The starting design is a nanobody set against a DUF3168 domain-containing protein, with its CDR2 and CDR3 loops spread over a helical face and a neighbouring strand.

Target: MFEIKDNYLAAGDALTQLLEPLVMSQKLKKVYQANELSEVDERSQITPAAHVLYMGDMLADTAQGGNTSQIKQTWLVVLACRLSIHEGQAGELLVSLLNAIVGKFIAVDGQMLGPFVRVNSPIKPRFTKSHGYYPVAVSVQLRFKTS

Starting nanobody: DVQLVESGGGLVQAGGSLRVSCAASGRTSSIGAVGWFRQAPGKEREFVAAIFWITGNTYYADSVKGRFTISRDSAKNTVYLQMNSLKPEDTAVYYCAAGNRRSIGLFTDPENYNYWGQGTQVTVSS

Numbering is sequential along each chain, without an antibody scheme. In CDR2, Thr55, Asn57 and Tyr59 hydrogen-bond to the target's Glu20. In CDR3, Arg102 and Ile104 pair backbone to backbone with the target's Gln33 and Val31, while Phe107 rests on its Met24. All structures and binding effects here are computed predictions, not experimental findings. Each variant is built on the best design so far, called the template.

## Variant 1: I54F+L106A

The predicted effect of I54F+L106A on binding is positive. Ile54 lies against the target's Gln17 and Ile106, whereas the larger Phe54 covers its Ala10, Asp13, Ala14 and Val108, a mostly nonpolar patch suited to a ring. The binder's Thr55 switches its hydrogen bond from target Glu20 to Gln17, and binder position 106 only grazes the surface before and after. The two mutations cannot be credited separately, and both enter the template.

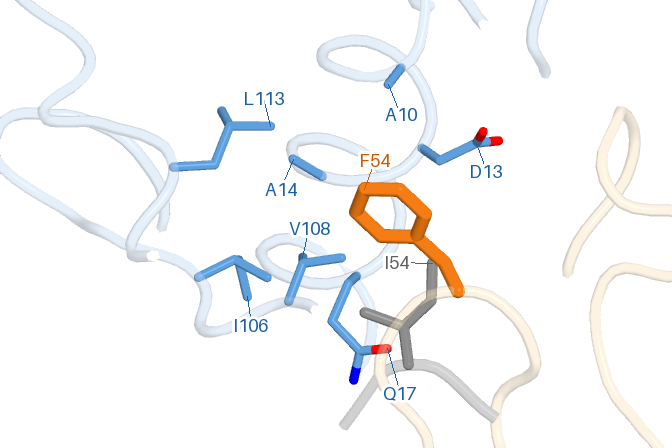
I54F beside target Ala10, Asp13, Ala14 and Val108, with the old side chain gray, the new one orange and target residues blue. Throughout, dashed lines are the polar contacts of just the one model drawn; the description keeps to bonds found in a majority of the models.

## Variant 2: F54W+Y59F

In the F54W+Y59F variant, the modelled bond with the target is weaker than in the template. Trp54 keeps only target Asp13 from the patch, perhaps because it is too bulky to settle there. Phe59 lacks the hydroxyl through which Tyr59 bonds to target Gln17 in the template. Either loss could matter, and neither mutation is kept.

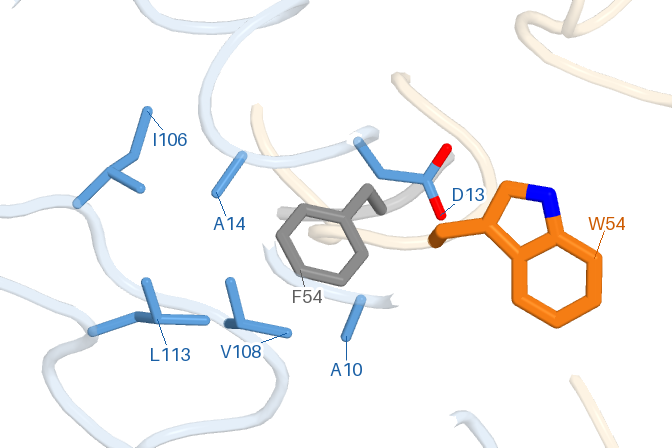
F54W with target Ala10, Asp13, Ala14 and Val108.

## Variant 3: T55S+R101Q

The binder is altered by T55S+R101Q, and its predicted grip is greatly loosened. In the template, Thr55 bonds to and leans on target Gln17, while Arg101 forms a salt bridge with target Asp13. Serine gives up a methyl group and glutamine the positive charge. The variant cannot be placed reliably on the target, so these remain possible causes only, and the template stands.

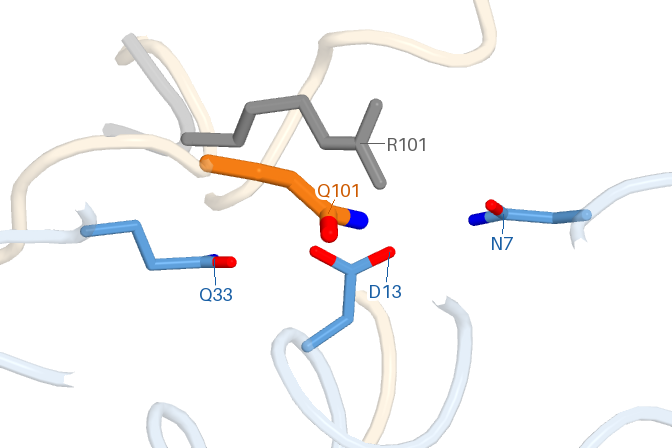
R101Q with target Asn7, Asp13 and Gln33.

## Variant 4: I104V

The computed effect of I104V on binding is positive. Valine, one carbon smaller, keeps both the packing against target Thr16 and the backbone hydrogen bond to target Val31. Elsewhere, the binder's Thr55 gains contact with target Ile106. The unchanged local contacts do not explain the improvement, but Val104 joins the template.

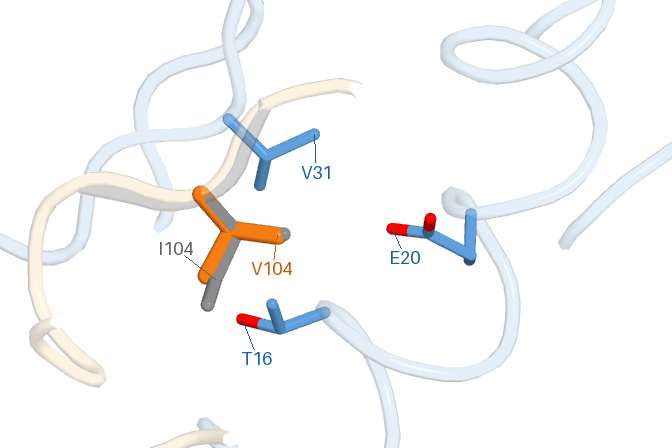
I104V with target Thr16, Glu20 and Val31.

## Variant 5: F52Y+A106L

With F52Y+A106L, the bond is predicted to be weaker than in the template. Tyr52 adds target Glu20 to the existing Gln17 contact, and Leu106 reaches target Val23 and Met24, which alanine only brushes. Added contacts do not account for a loss, although burying a hydroxyl might carry a cost. The pair is dropped.

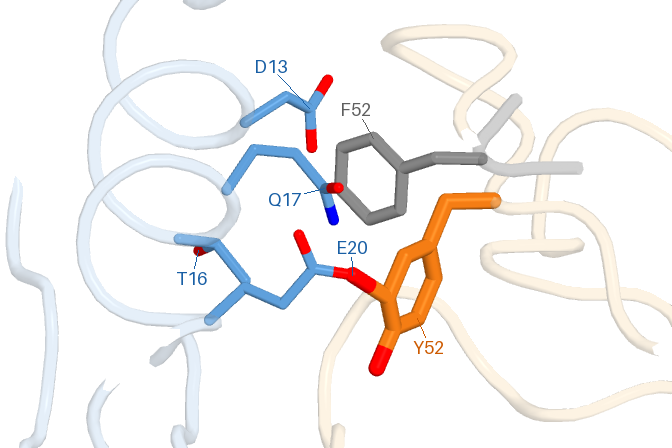
F52Y with target Asp13, Thr16, Gln17 and Glu20.

## Variant 6: T55H+R102E

T55H+R102E sharply loosens the binder's modelled grip. His55 retains threonine's contacts with target Gln17 and Ile106. Glu102 keeps the backbone pairing with target Gln33 but loses arginine's other contacts there, along with the salt bridge to target Glu39. Repulsion between the two glutamates is a plausible cause, though histidine may contribute. Neither is carried forward.

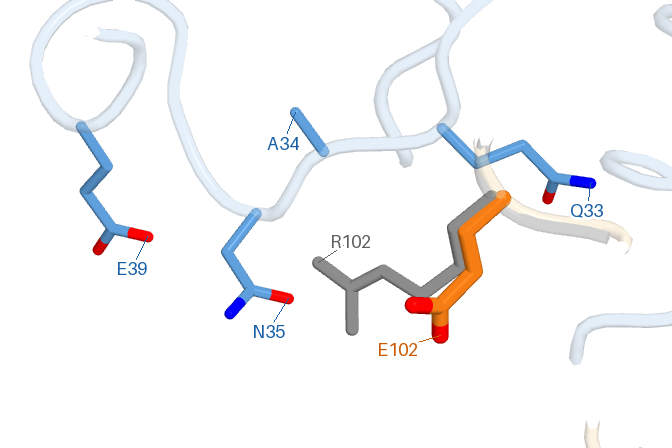
R102E with target Gln33 and Glu39.

## Variant 7: F54M+S103N

The expected effect of F54M+S103N on binding is about neutral. The pose shifts, and flexible Met54 lies against target Gln17, Ile106 and Val108. Binder position 103 trades target Tyr32 for Lys30, while CDR2 gives up contacts with target Gln17 and regains hydrogen bonds to Glu20. Gains and losses seem to cancel, and the template is unchanged.

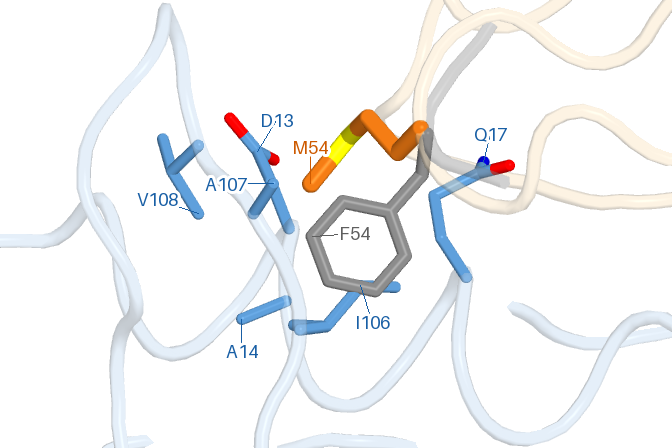
F54M, with the old binder laid onto the new pose, near target Gln17, Ile106 and Val108.

## Variant 8: R102Y

In the R102Y variant, the predicted bond is about as strong as in the template. Tyr102 loses the salt bridge to target Glu39 but still pairs with the backbone of target Gln33 and lies against that residue. The positive charge therefore appears dispensable, at least when a large neutral side chain replaces it. Arg102 stays.

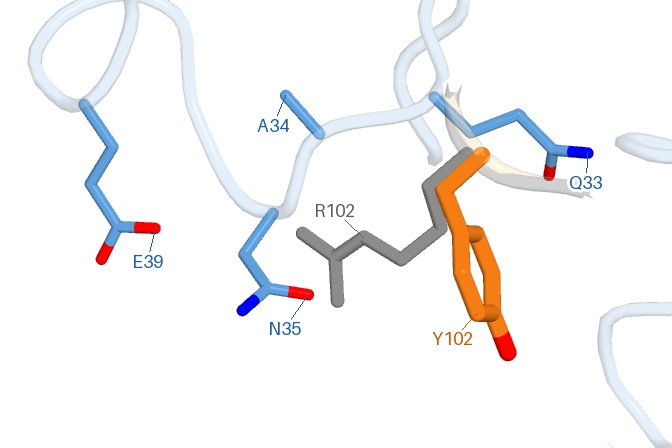
R102Y with target Gln33, Ala34, Asn35 and Glu39.

## Variant 9: F54N

The binder is altered by F54N, and its computed grip stays roughly as it was. Small, polar Asn54 touches only Asp13 of the target patch. Its neighbour Thr55, however, picks up target Asp13 and Val108 and a backbone hydrogen bond with target Asp109, which may compensate for the missing ring. The template keeps Phe54.

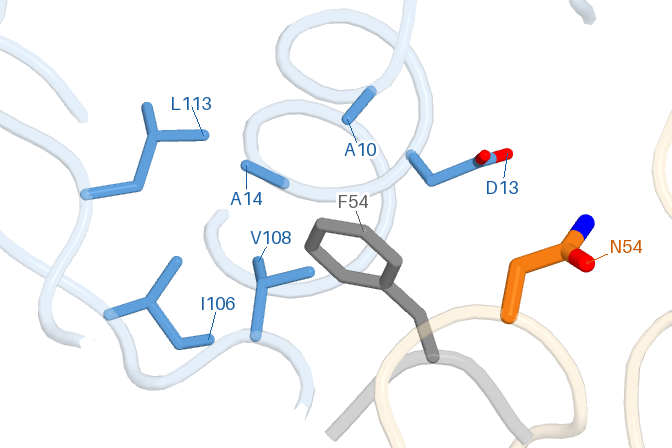
F54N with target Ala10, Asp13, Ala14 and Val108.

## Variant 10: G32F+A106L

The modelled effect of G32F+A106L on binding is positive. In CDR1, Gly32 has no lasting contact, whereas Phe32 lays its ring across Asp13, Thr16 and Gln17 of the target helix. Leu106 adds nonpolar contact with target Val23. Since A106L also appears in the weaker variant 5, the new ring is a tempting explanation, but it is not tested alone. Both mutations enter the template.

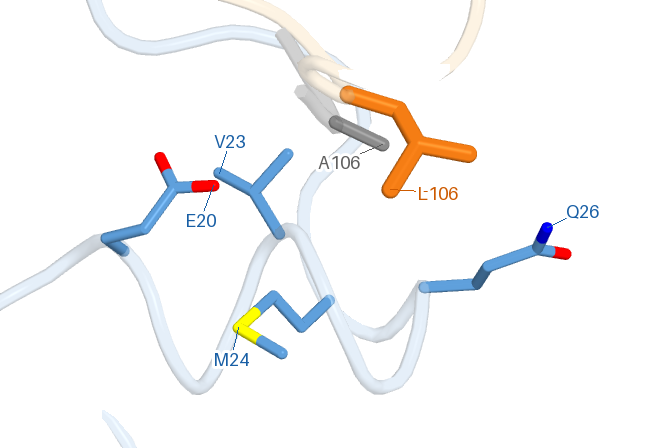
A106L with target Glu20, Val23, Met24 and Gln26.

## Variant 11: T55M

In the T55M variant, the predicted bond is far weaker than in the template. Methionine still touches target Gln17 and Ile106 but lacks the hydroxyl that hydrogen-bonds to Gln17. The binder's Arg101 also loses its packing against target Gln33. This single change suggests that position 55 needs hydrogen-bonding ability, a compact shape or both, and Thr55 stays.

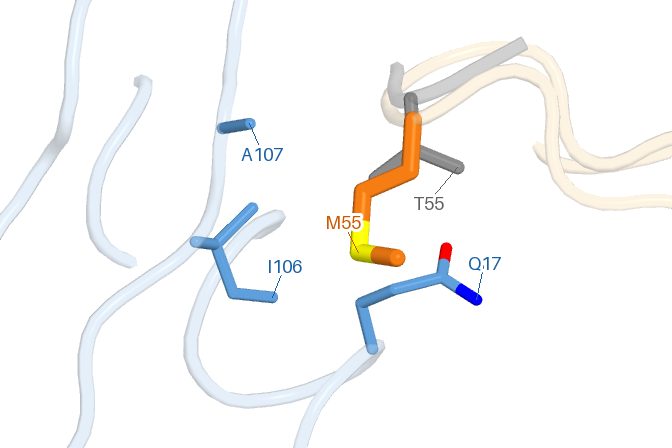
T55M with target Gln17, Ile106 and Ala107.

## Variant 12: F32R+V104Y

F32R+V104Y greatly loosens the binder's expected grip. Arg32 gives up the ring's seat on the helix and merely skims target Glu20. Tyr104 keeps valine's contacts and adds hydrogen bonds to target Glu20 and the Thr16 backbone, but the binder's Ser103 loses its bond to target Lys30. The lost ring, crowding by tyrosine or both may outweigh the new bonds. Neither mutation is kept.

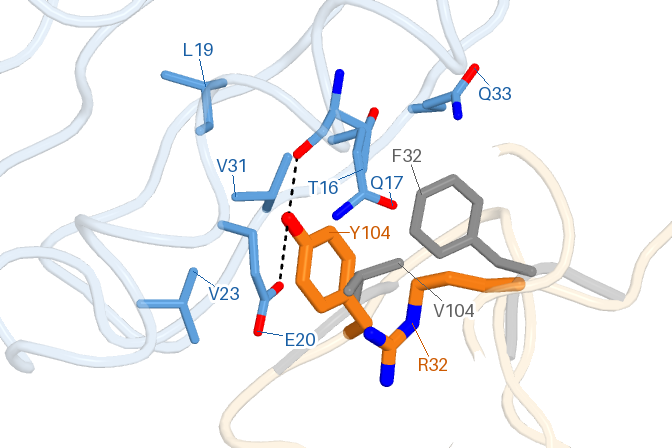
V104Y and F32R with target Thr16, Gln17, Glu20 and Val31.

## Variant 13: V104F+G105D

The predicted effect of V104F+G105D on binding is strongly negative. No dependable placement emerges, so only the old contacts offer clues. Val104 sits against target Thr16 and Val31, where a ring may not fit. Gly105 lies near target Glu20, which could repel an aspartate. The template stands.

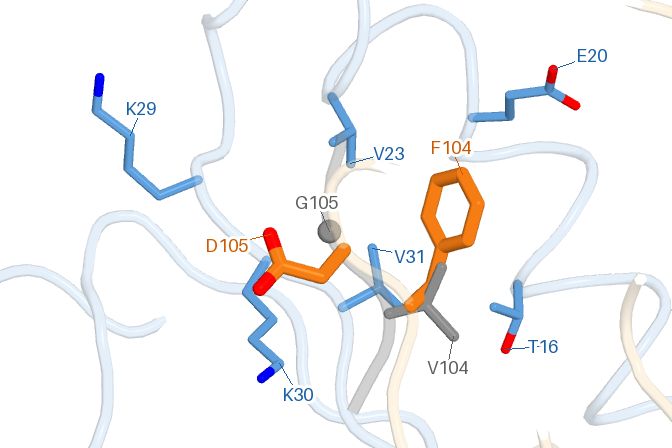
V104F and G105D with target Thr16, Glu20, Lys30 and Val31.

## Variant 14: F54I+V104I

With F54I+V104I, the computed bond is far weaker than in the template. Ile54 holds target Asp13 and Val108 but loses Ala10, Ala14 and Ile106, while the binder's Ile104 makes the same contacts as valine. Both mutations restore starting residues, so the result agrees with variants 1 and 4, though it does not divide the cost between them. Both are discarded.

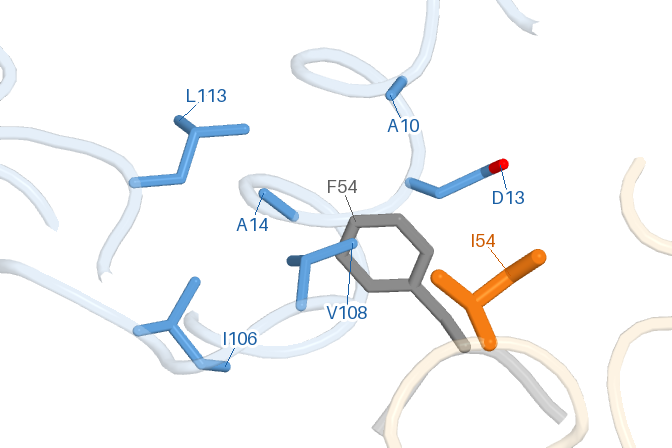
F54I with target Ala10, Asp13, Ala14, Ile106 and Val108.

## Variant 15: F54W+F107N

The binder is altered by F54W+F107N, and its modelled grip is much looser. Trp54 gains a hydrogen bond to target Asp13 but leaves the nonpolar residues around it. Asn107 largely forfeits phenylalanine's contact with target Met24, although the binder's Leu106 now reaches that residue. Lost hydrophobic packing at either site could be responsible, and the template is retained.

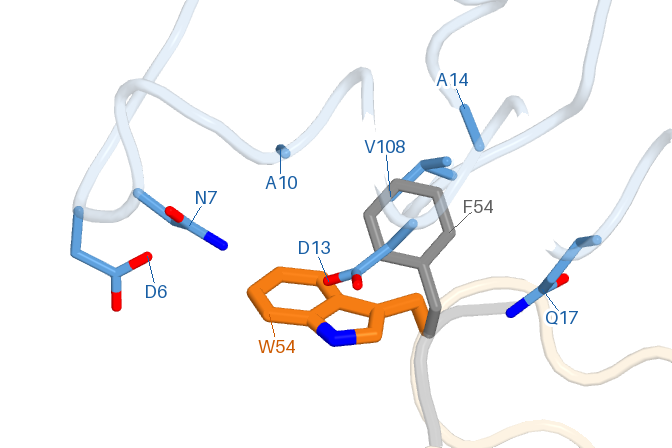
F54W with target Ala10, Asp13, Ala14 and Val108.

## What this target wants

The best design overall is variant 10: DVQLVESGGGLVQAGGSLRVSCAASGRTSSIFAVGWFRQAPGKEREFVAAIFWFTGNTYYADSVKGRFTISRDSAKNTVYLQMNSLKPEDTAVYYCAAGNRRSVGLFTDPENYNYWGQGTQVTVSS

It carries G32F+I54F+I104V, with binder position 106 back at its original leucine. It is predicted to bind far better than the starting design, and its interface is modelled with confidence.

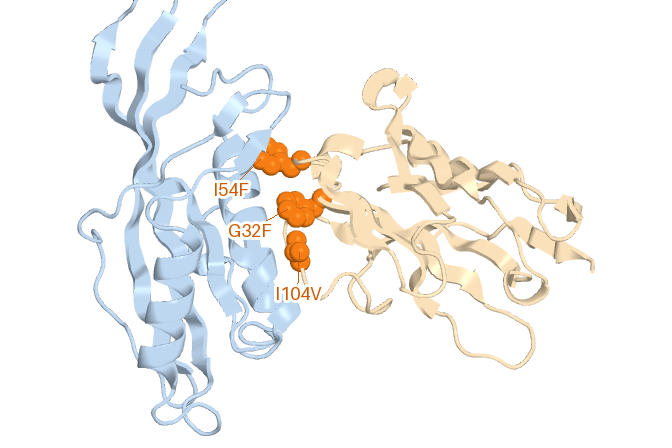
The final complex, with the target pale blue, the binder pale orange and side chains that differ from the start as orange spheres.

The predictions favor nonpolar coverage of the target's helical face. The binder's Phe32 and Phe52 lie along the stretch from target Asp13 to Glu20, and its Leu106 and Phe107 cover target Val23 and Met24. Phe54 suits the patch around target Ala14 and Val108, although variants with asparagine or methionine fare similarly as nearby contacts rearrange. Among the polar contacts, the models favor keeping Thr55 bonded to target Gln17 and, less certainly, Arg101 paired with target Asp13.

Along the target strand, the favored arrangement is backbone pairing from binder positions 102 and 104, with arginine or tyrosine at 102 and a compact valine at 104. The clearest thing to avoid is methionine at binder position 55. Tryptophan at 54, rings at 104, acids at 102 or 105, and polar replacements for Phe32 or Phe107 also look unfavorable, though each appears only alongside another mutation.